# Antibody recognition of a clostridial ImmA/IrrE family metallo-endopeptidase

Target, an ImmA/IrrE family metallo-endopeptidase from Clostridium, or possibly one domain of it: MLNHINILGINYKIKYLNDLIERENLYGEIDYHKQTIRIDESMRRDRKVRTLIHEILHGIMESLGYNDINCDEEKIQNISNALYLLLENNPKLLSLFSLR

Starting Fv, numbered sequentially along each chain (H: marks heavy, L: light, and target residues carry no prefix): VH: QVQLVQSGAEVKKPGSSVKVSCKASGGIFRRDVFSWVRQAPGQGLEWMGGIAVKYNYANYAQKFQGRVTITADESTSTAYMELSSLRSEDTAVYYCARIPYRYHPFYPNPEKNLPIWGQGTTVTVSS VL: QSALTQPASVSASPGQSITISCTGTSSDVRFRNYVSWYQQHPGKAPKLLIFDVSKRPSGVSHRFSGSKSGNTASLTISGLQAEDEADYYCSSRPINNIWVFGTGTKVTVL

Computed backbone of the complex, before any changes:
């Protein structure tokens, strides 16, 4: 599983934690100050990946200063779901970056 | 248990300012949206503004733009609303409310994130 | 932030059912899909009855139900009781730090 990610020049550590859902009522959360993304470990892989993309999109919006979008969880969810499906259904898109 | 405790009643003169506090206990303060809603005597609920603490981002109702400032202090788990240039028509009960993110699927149990209201703060503006 | 439009008052006898409408002027689907309903008795803070159009919090009577059709959300109170006499507000949150309330409806139990 992915453990680090660079979002617009900022490195985030990705931590997979037990009981994040039970203890904090969260699937995942980005922390801009600590530069960490926390993901609940108990979720199925597809839910973990969708949650990760959702938090990455928050990271992008934070770095761009788009607070109105960043505060809109429904829009972030809808865009992140669209990105997930685009990448899942078009694996050759990612291959364009590895053919170099 | 999540609770919101607001500062006490205030009597103000026209032209002055008031700053109402809303102290949260329980939950994780930075994850919440804190909104301010007022109700003049015999009138409906009127949203004034709210702050998404995590993003340090406030929105204000157009009617109050320029007169209201909403802030949050993570170190004390306290949200504030300051209303300036007070008029007699600003006489109302001022509520704070903790507004959860309810846009599932990013809340496993959305019932745990239902809005919580403070007890209200009466502000009376008279000369 | 334009208010959501509600009837000013509705009345009925005990045991009857009433329906309160809530209509937004915005085409934003979030006004239709994320409607909440509040009950307020005199001198008290609003109490949440319905969230996400039709969901009841724990401890809220099954006599309260919510629905939507087109641009209108509705609260139905079945088996009307004396304690249901109160003001009722719909609300919506188009984004997390914006909140819109309806104009309010006074329910009178005859």
């Amino acid at each position: 599983m992915l453990n680090h990610i660079n979002i617009l020049g900022i490195n985030y550590k990705i931590k997979y934690l037990n009981d994040l859902i039970e203890r904090e009522n969260l699937y995942g959360e980005i922390d801009y100050h600590k530069q960490t993304i926390r993901i609940d470990e108990s979720m199925r892989r597809d839910r973990k990946v969708r949650t990760l993309i959702h938090e990455i999109l928050h990271g992008i919006m934070e770095s761009l200063g788009y607070n109105d979008i960043n505060c809109d969880e429904e829009k972030i969810q809808n865009i992140s779901n669209a990105l997930y499906l685009l990448l899942e259904n078009n694996p050759k898109l990612l291959s364009l970056f590895s053919l170099r | 248990q999540v609770q919101l405790v607001q500062s006490g009643a205030e009597v103000k003169k026209p032209g002055s300012s008031v700053k109402v506090s809303c102290k949260a206990s329980g939950g994780i303060f930075r994850r919440d949206v804190f909104s301010w809603v007022r109700q003049a005597p015999g009138q409906g609920l009127e949203w004034m503004g709210g702050i998404a603490v995590k993003y340090n981002y406030a929105n204000y109702a157009q009617k109050f733009q320029g007169r209201v400032t909403i802030t949050a202090d993570e170190s004390t788990s306290t949200a504030y609303m300051e209303l300036s240039s007070l008029r007699s028509e600003d006489t109302a009960v001022y509520y704070c409310a903790r507004i959860p993110y309810r846009y599932h699927p990013f809340y496993p149990n959305p019932e745990k994130n239902l809005p919580i209201w403070g007890q209200g703060t009466t502000v009376t503006v008279s000369s | 932030q334009s208010a959501l439009t509600q009837p000013a008052s509705v009345s009925a006898s005990p045991g009857q059912s009433i329906t309160i409408s809530c209509t937004g002027t915005s085409s934003d689907v979030r006004f239709r899909n994320y409607v909440s309903w509040y009950q307020q008795h005199p001198g008290k803070a609003p109490k949440l009855l319905i969230f996400d159009v039709s969901k009841r919090p724990s401890g809220v009577s099954h006599r309260f139900s919510g629905s939507k059709s087109g641009n209108t959300a509705s609260l139905t109170i079945s088996g009307l009781q004396a304690e249901d006499e109160a003001d009722y507000y719909c609300s919506s949150r188009p984004i997390n730090n914006i909140w819109v309330f309806g104009t309010g409806t006074k329910v009178t139990v005859l």

All structures and binding effects here are computed predictions, not measurements.

## 1. H:Y107L

When H:Y107L is modeled, the complex is about as stable as before, and the starting design remains the current lead. Tyrosine and leucine at this CDR-H3 position both only graze N25 and Y27 in a target loop, so the ring probably contributes little.

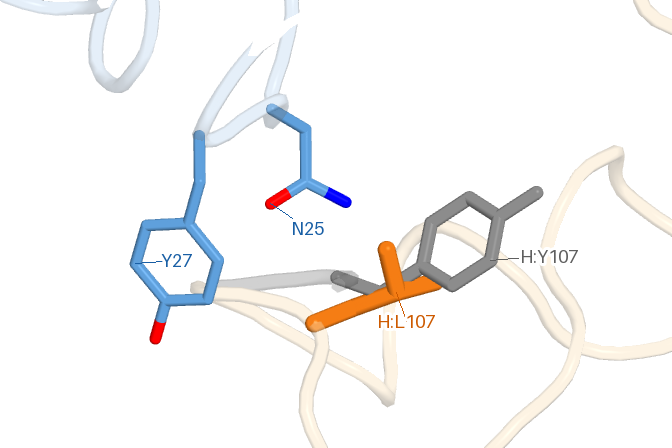
H:Y107L near N25 and Y27, with the old side chain gray, the new one orange and target residues blue. In every panel, a dashed line is a polar contact in that particular model; some don't hold up in repeat predictions, and the text doesn't count them.

## 2. H:Y55I

The H:Y55I variant shows enhanced predicted binding and becomes the current lead. In CDR-H2, tyrosine lies against Y32, N70 and C71, whereas isoleucine rests on N67 and C71. Meanwhile H:R102 gains contact with E73, and H:Y107 with L26. The compact, branched side chain may let neighboring loops settle more closely.

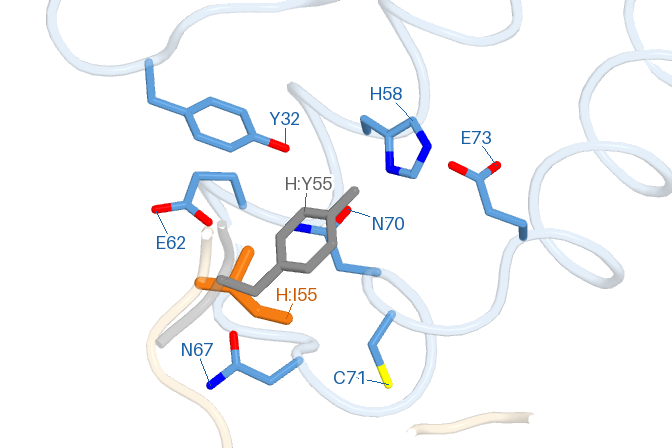
H:Y55I with Y32, N67, N70, C71 and nearby target residues.

## 3. H:N109D + H:N113Y

Scoring H:N109D + H:N113Y suggests poorer binding, and the pair is dropped. In CDR-H3, the backbone of H:N109 hydrogen-bonds to N25, which H:N113 brushes. Neither replacement keeps a steady contact. The pose shifts, breaking the hydrogen bond from H:Y101 to the N70 backbone and the salt bridge from H:R102 to E55. Added negative charge may suit this acidic surface poorly, but either substitution could be responsible.

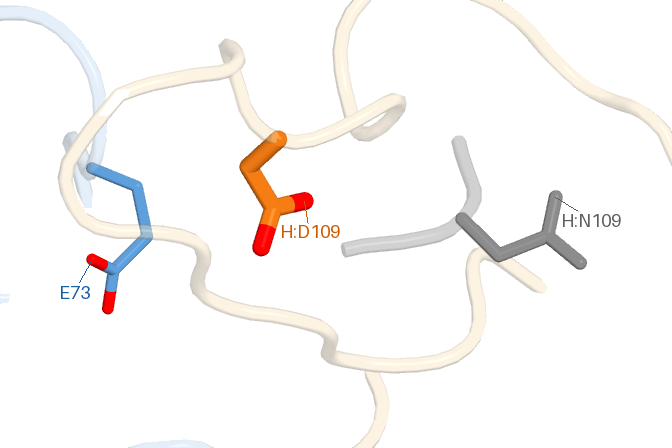
H:N109D and E73, with the old binder superposed on the new pose.

## 4. H:N109G

Modeling places H:N109G far below the current lead. No reliable pose emerges. Glycine could in principle keep the backbone hydrogen bond to N25, so asparagine may matter by holding the loop in the shape that presents it.

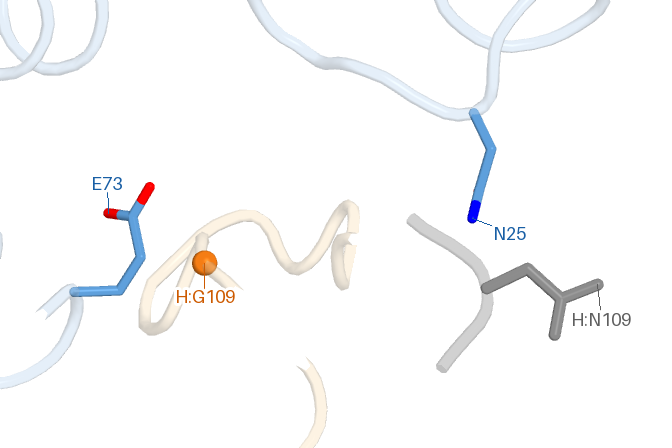
H:N109G superposed on the earlier pose, with N25 and E73.

## 5. H:Y57T

When H:Y57T is modeled, the complex is greatly destabilized. This CDR-H2 tyrosine covers N67, D68 and C71 on a helical part of the target. Threonine is probably too short to span that patch, although the variant's placement is too uncertain to show it.

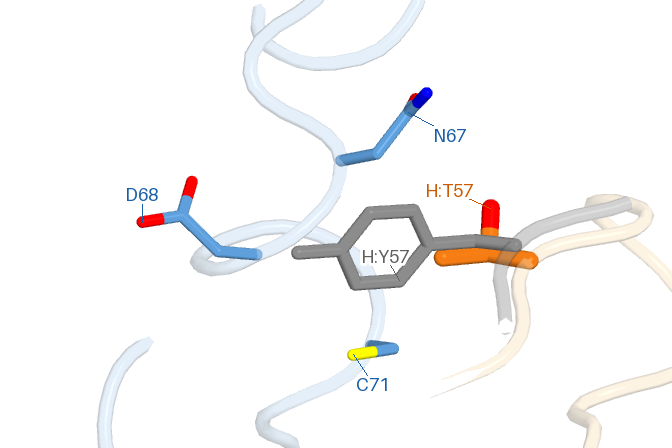
H:Y57T beside N67, D68 and C71.

## 6. H:Y57S + H:Y101M

With H:Y57S + H:Y101M, predicted binding is sharply diminished, and the model finds no dependable arrangement. Serine removes the ring covering N67, D68 and C71. Methionine replaces a CDR-H3 tyrosine that touches C71 and hydrogen-bonds to the N70 backbone. Given the threonine result, the change at H:57 could suffice to explain the loss.

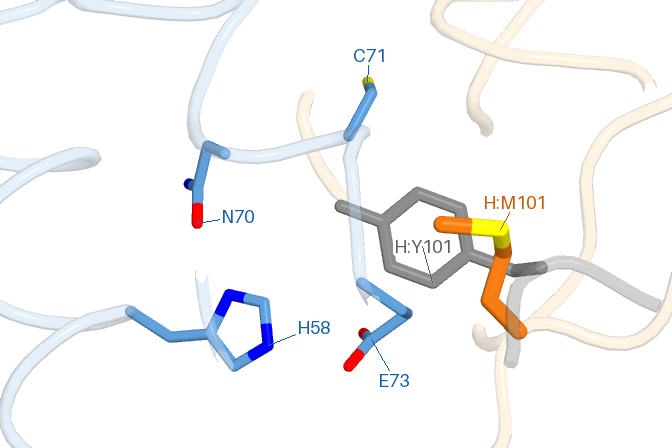
H:Y101M with H58, N70, C71 and E73.

## 7. H:Y57D

Scoring H:Y57D suggests much poorer binding, again without a trustworthy pose. Aspartate would put a negative charge beside D68. Since neutral threonine also fares badly, however, the simpler inference is that this site needs the broad tyrosine side chain.

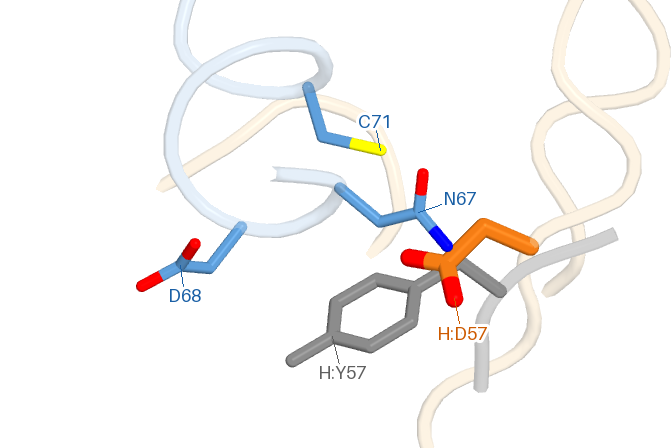
H:Y57D beside N67, D68 and C71.

## 8. H:R102Y

The prediction for H:R102Y places it above the current lead, which it replaces. This CDR-H3 arginine forms salt bridges with E55 and E73 and a hydrogen bond to the G28 backbone. Tyrosine instead lies against L26, E29, E55 and E73 and hydrogen-bonds to E55, while H:R31 loses contact with L26. Even among glutamates, a ring that buries surface and offers a hydroxyl can apparently outweigh charge pairing.

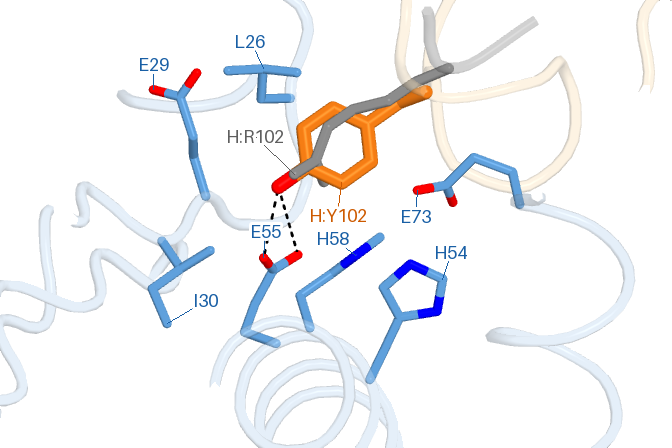
H:R102Y among L26, E29, E55, E73 and neighboring target residues.

## 9. H:I55Y + L:N96D

When H:I55Y + L:N96D is modeled, the complex is destabilized. The restored tyrosine trades N67 for Y32 and hydrogen-bonds to the target histidine H58, but H:Y101 loses its bond to N70. In CDR-L3, asparagine sits against D68, C71 and D72, whereas aspartate only skims D72. The decline fits the earlier preference for isoleucine, though the pair's effects cannot be separated.

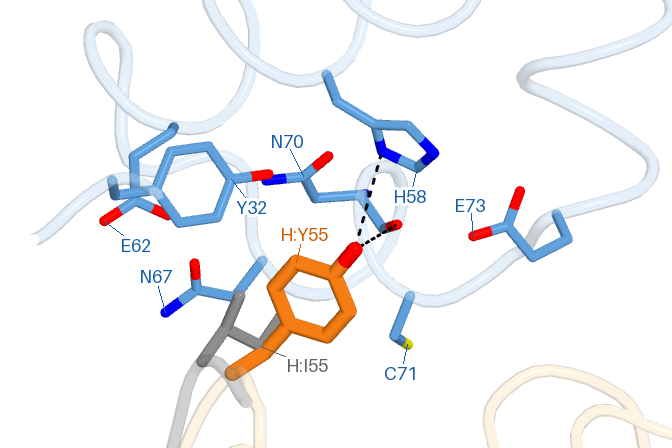
H:I55Y with Y32, H58, N70, C71 and nearby target residues.

## 10. H:K54I

The H:K54I variant has greatly diminished predicted binding. This CDR-H2 lysine forms a salt bridge with E29, hydrogen-bonds to the I30 backbone and lies along Y32. Isoleucine has neither the reach nor the charged amine, and only grazes I30 and Y32. A new salt bridge from H:R30 to D31 evidently does not compensate.

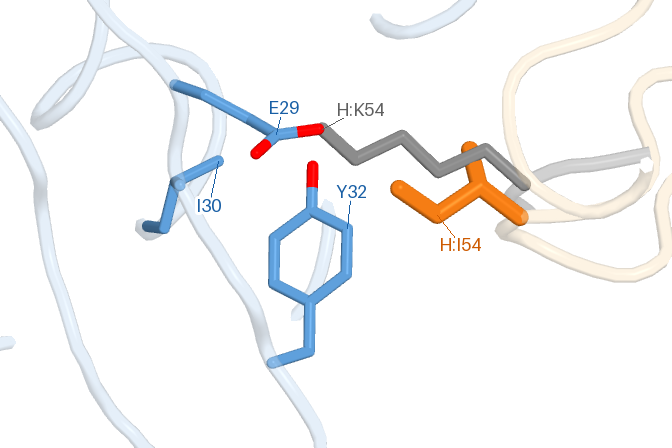
H:K54I beside E29, I30 and Y32.

## 11. H:K54I + H:Y103R

Scoring H:K54I + H:Y103R suggests far poorer binding. Isoleucine now makes no steady contact in place of lysine's hold on E29, I30 and Y32. In CDR-H3, arginine exchanges tyrosine's packing on E73 and E74 for a hydrogen bond from its own backbone to E73. It offers no rescue, and losing the lysine probably dominates.

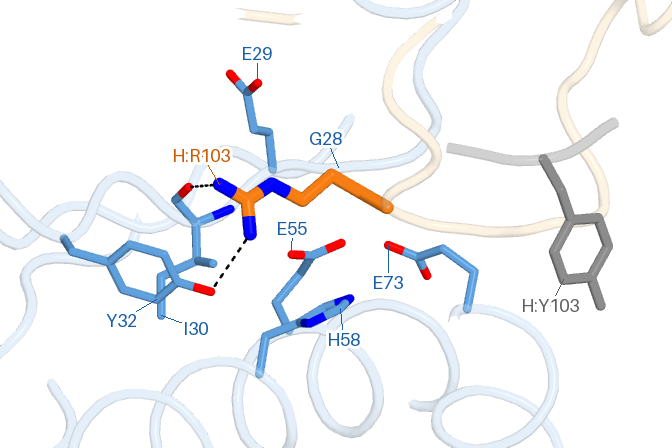
H:Y103R with E55, E73 and other target residues, the old binder superposed on the new pose.

## 12. H:Y101G + L:N96D

Modeling puts H:Y101G + L:N96D above the current lead, and both substitutions are carried forward. Glycine gives up tyrosine's contacts with H58, C71 and the N70 backbone, and merely brushes E73. Aspartate loses asparagine's packing on D68 and D72 but makes a backbone-to-backbone hydrogen bond with C71, despite the like charge of nearby E73.

Elsewhere, H:Y57 leaves C71 and hydrogen-bonds to D68, H:I55 reaches Y32, and H:R30 pairs with D31. Removing the ring may make room for this rearrangement, but neither substitution can be credited alone.

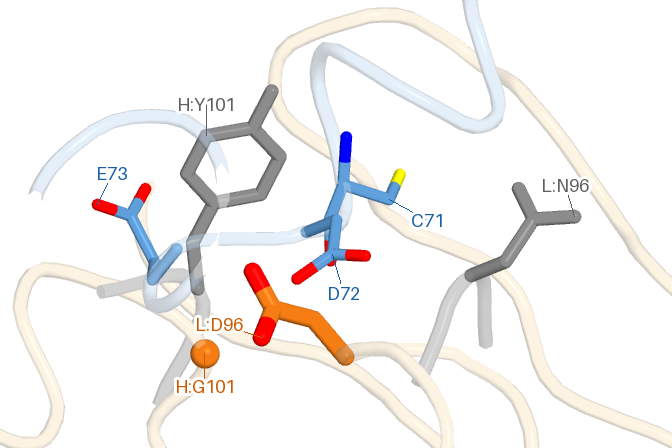
L:N96D + H:Y101G with C71, D72 and E73, the old binder superposed on the new pose.

## 13. H:R30P

When H:R30P is modeled, the stability of the complex is essentially unaffected, and arginine is retained. Proline forfeits this CDR-H1 residue's salt bridges with E29 and D31 and makes no lasting contact. Those ion pairs seem to add little, perhaps because water competes for them.

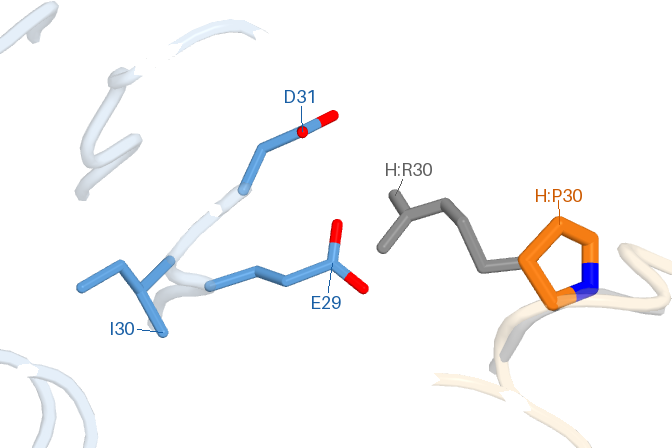
H:R30P near E29, I30 and D31.

## 14. H:P108V + L:P94K

With H:P108V + L:P94K, predicted binding is diminished. The CDR-H3 proline nestles against I21, N25, L26 and Y27; valine loses L26 but adds backbone hydrogen bonding with N25. In CDR-L3, proline and lysine alike only skim D72. Farther off, D68 loses its hydrogen bond with H:N59 and its contact with L:I95. Either proline may help shape its loop.

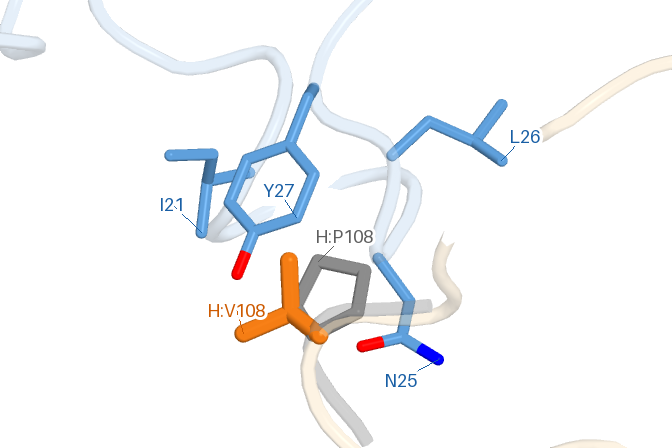
H:P108V with I21, N25, L26 and Y27.

## 15. H:F106Y

Scoring H:F106Y suggests roughly unchanged binding, so the current lead stands. Phenylalanine in CDR-H3 contacts Y27 and Q77, while tyrosine keeps Q77 and exchanges Y27 for E73 and E74. The site appears to accept either ring.

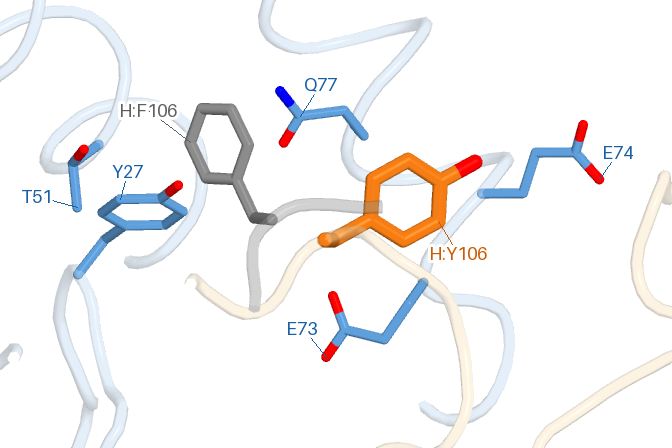
H:F106Y with Y27, T51, E73, E74 and Q77.

## 16. H:P105F

The prediction for H:P105F places it about level with the current lead, and it is not adopted. Proline in CDR-H3 rests on Q77, and phenylalanine on E74 of the same helix. One contact seems to replace another, with no benefit from the extra bulk.

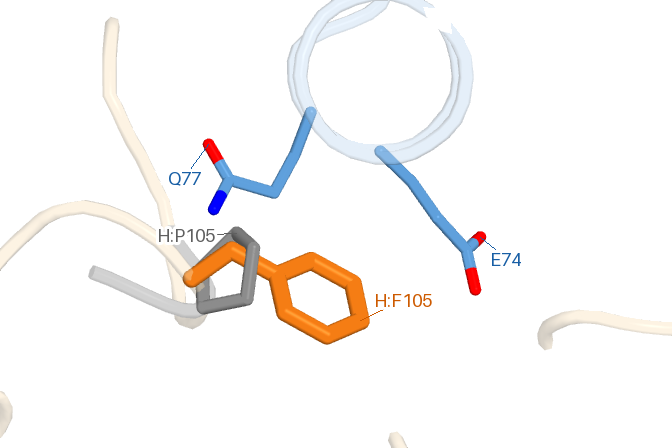
H:P105F beside E74 and Q77.

## 17. H:H104R

When H:H104R is modeled, the complex is about equally stable, and histidine stays. Both side chains at this CDR-H3 position only graze E73. H:N113 gains a hydrogen bond to N25, while H:R30 loses its salt bridge with D31. Positive charge near an acidic patch seems to offer little without direct pairing.

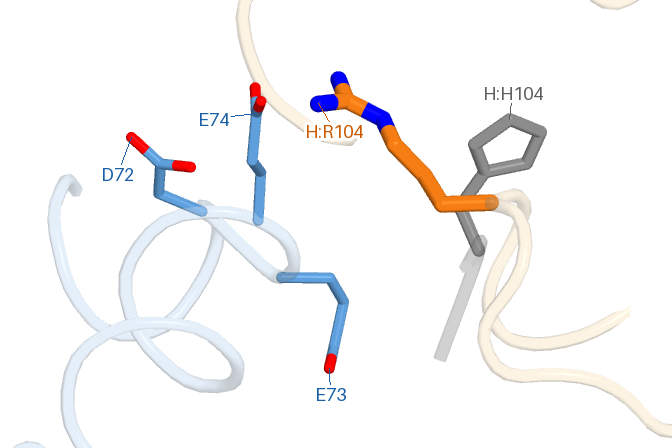
H:H104R near D72, E73 and E74.

## 18. H:Y103F

The H:Y103F variant shows diminished predicted binding and is set aside. Tyrosine lies against E73, which phenylalanine hardly reaches. D68 also loses its hydrogen bonds with H:Y57 and H:N59 and its contact with L:I95. The hydroxyl may help position the binder, though the contacts do not explain how its removal reaches D68.

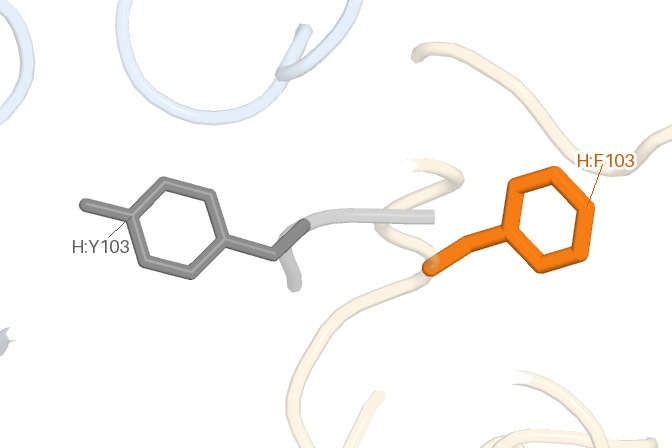
H:Y103F with the old binder superposed on the new pose and no target residue close enough to draw.

## The resulting design

The best design carries H:Y55I + H:Y101G + H:R102Y + L:N96D. It is predicted to bind far better than the starting Fv, with a confidently modeled interface.

Its sequences are: VH: QVQLVQSGAEVKKPGSSVKVSCKASGGIFRRDVFSWVRQAPGQGLEWMGGIAVKINYANYAQKFQGRVTITADESTSTAYMELSSLRSEDTAVYYCARIPGYYHPFYPNPEKNLPIWGQGTTVTVSS VL: QSALTQPASVSASPGQSITISCTGTSSDVRFRNYVSWYQQHPGKAPKLLIFDVSKRPSGVSHRFSGSKSGNTASLTISGLQAEDEADYYCSSRPIDNIWVFGTGTKVTVL

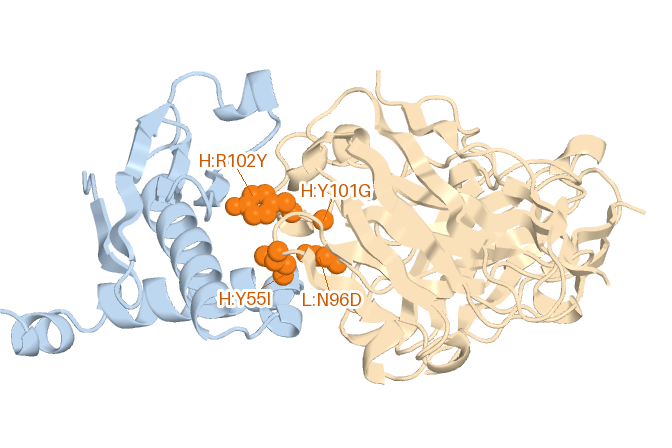
The final complex, with the target pale blue, the binder pale orange and side chains that differ from the start as orange spheres.

## What this target wants from a binder

The predictions favor a CDR-H2 with lysine at H:54 to engage E29, I30 and Y32, compact isoleucine at H:55, and tyrosine at H:57 over N67 and D68. Hydrogen bonds to D68 from H:Y57 and H:N59 accompany the best design.

In CDR-H3, they favor tyrosine at H:102, which ultimately rests on L26, tyrosine at H:103 against E73, and asparagine at H:109 beside N25. Glycine at H:101 and aspartate at L:96, whose backbone bonds to C71, are supported only as a pair. The prolines at H:108 and L:94 are best kept, although they were only changed together. H:30 and H:104 through H:107 each tolerate the replacement tried.

The predictions argue against shortening H:57, making H:54 hydrophobic, putting glycine at H:109 or removing the H:103 hydroxyl. Although the site is acidic, they give no general reward for positive charge, favoring it clearly only at H:54, where the lysine combines ion pairing, hydrogen bonding and packing.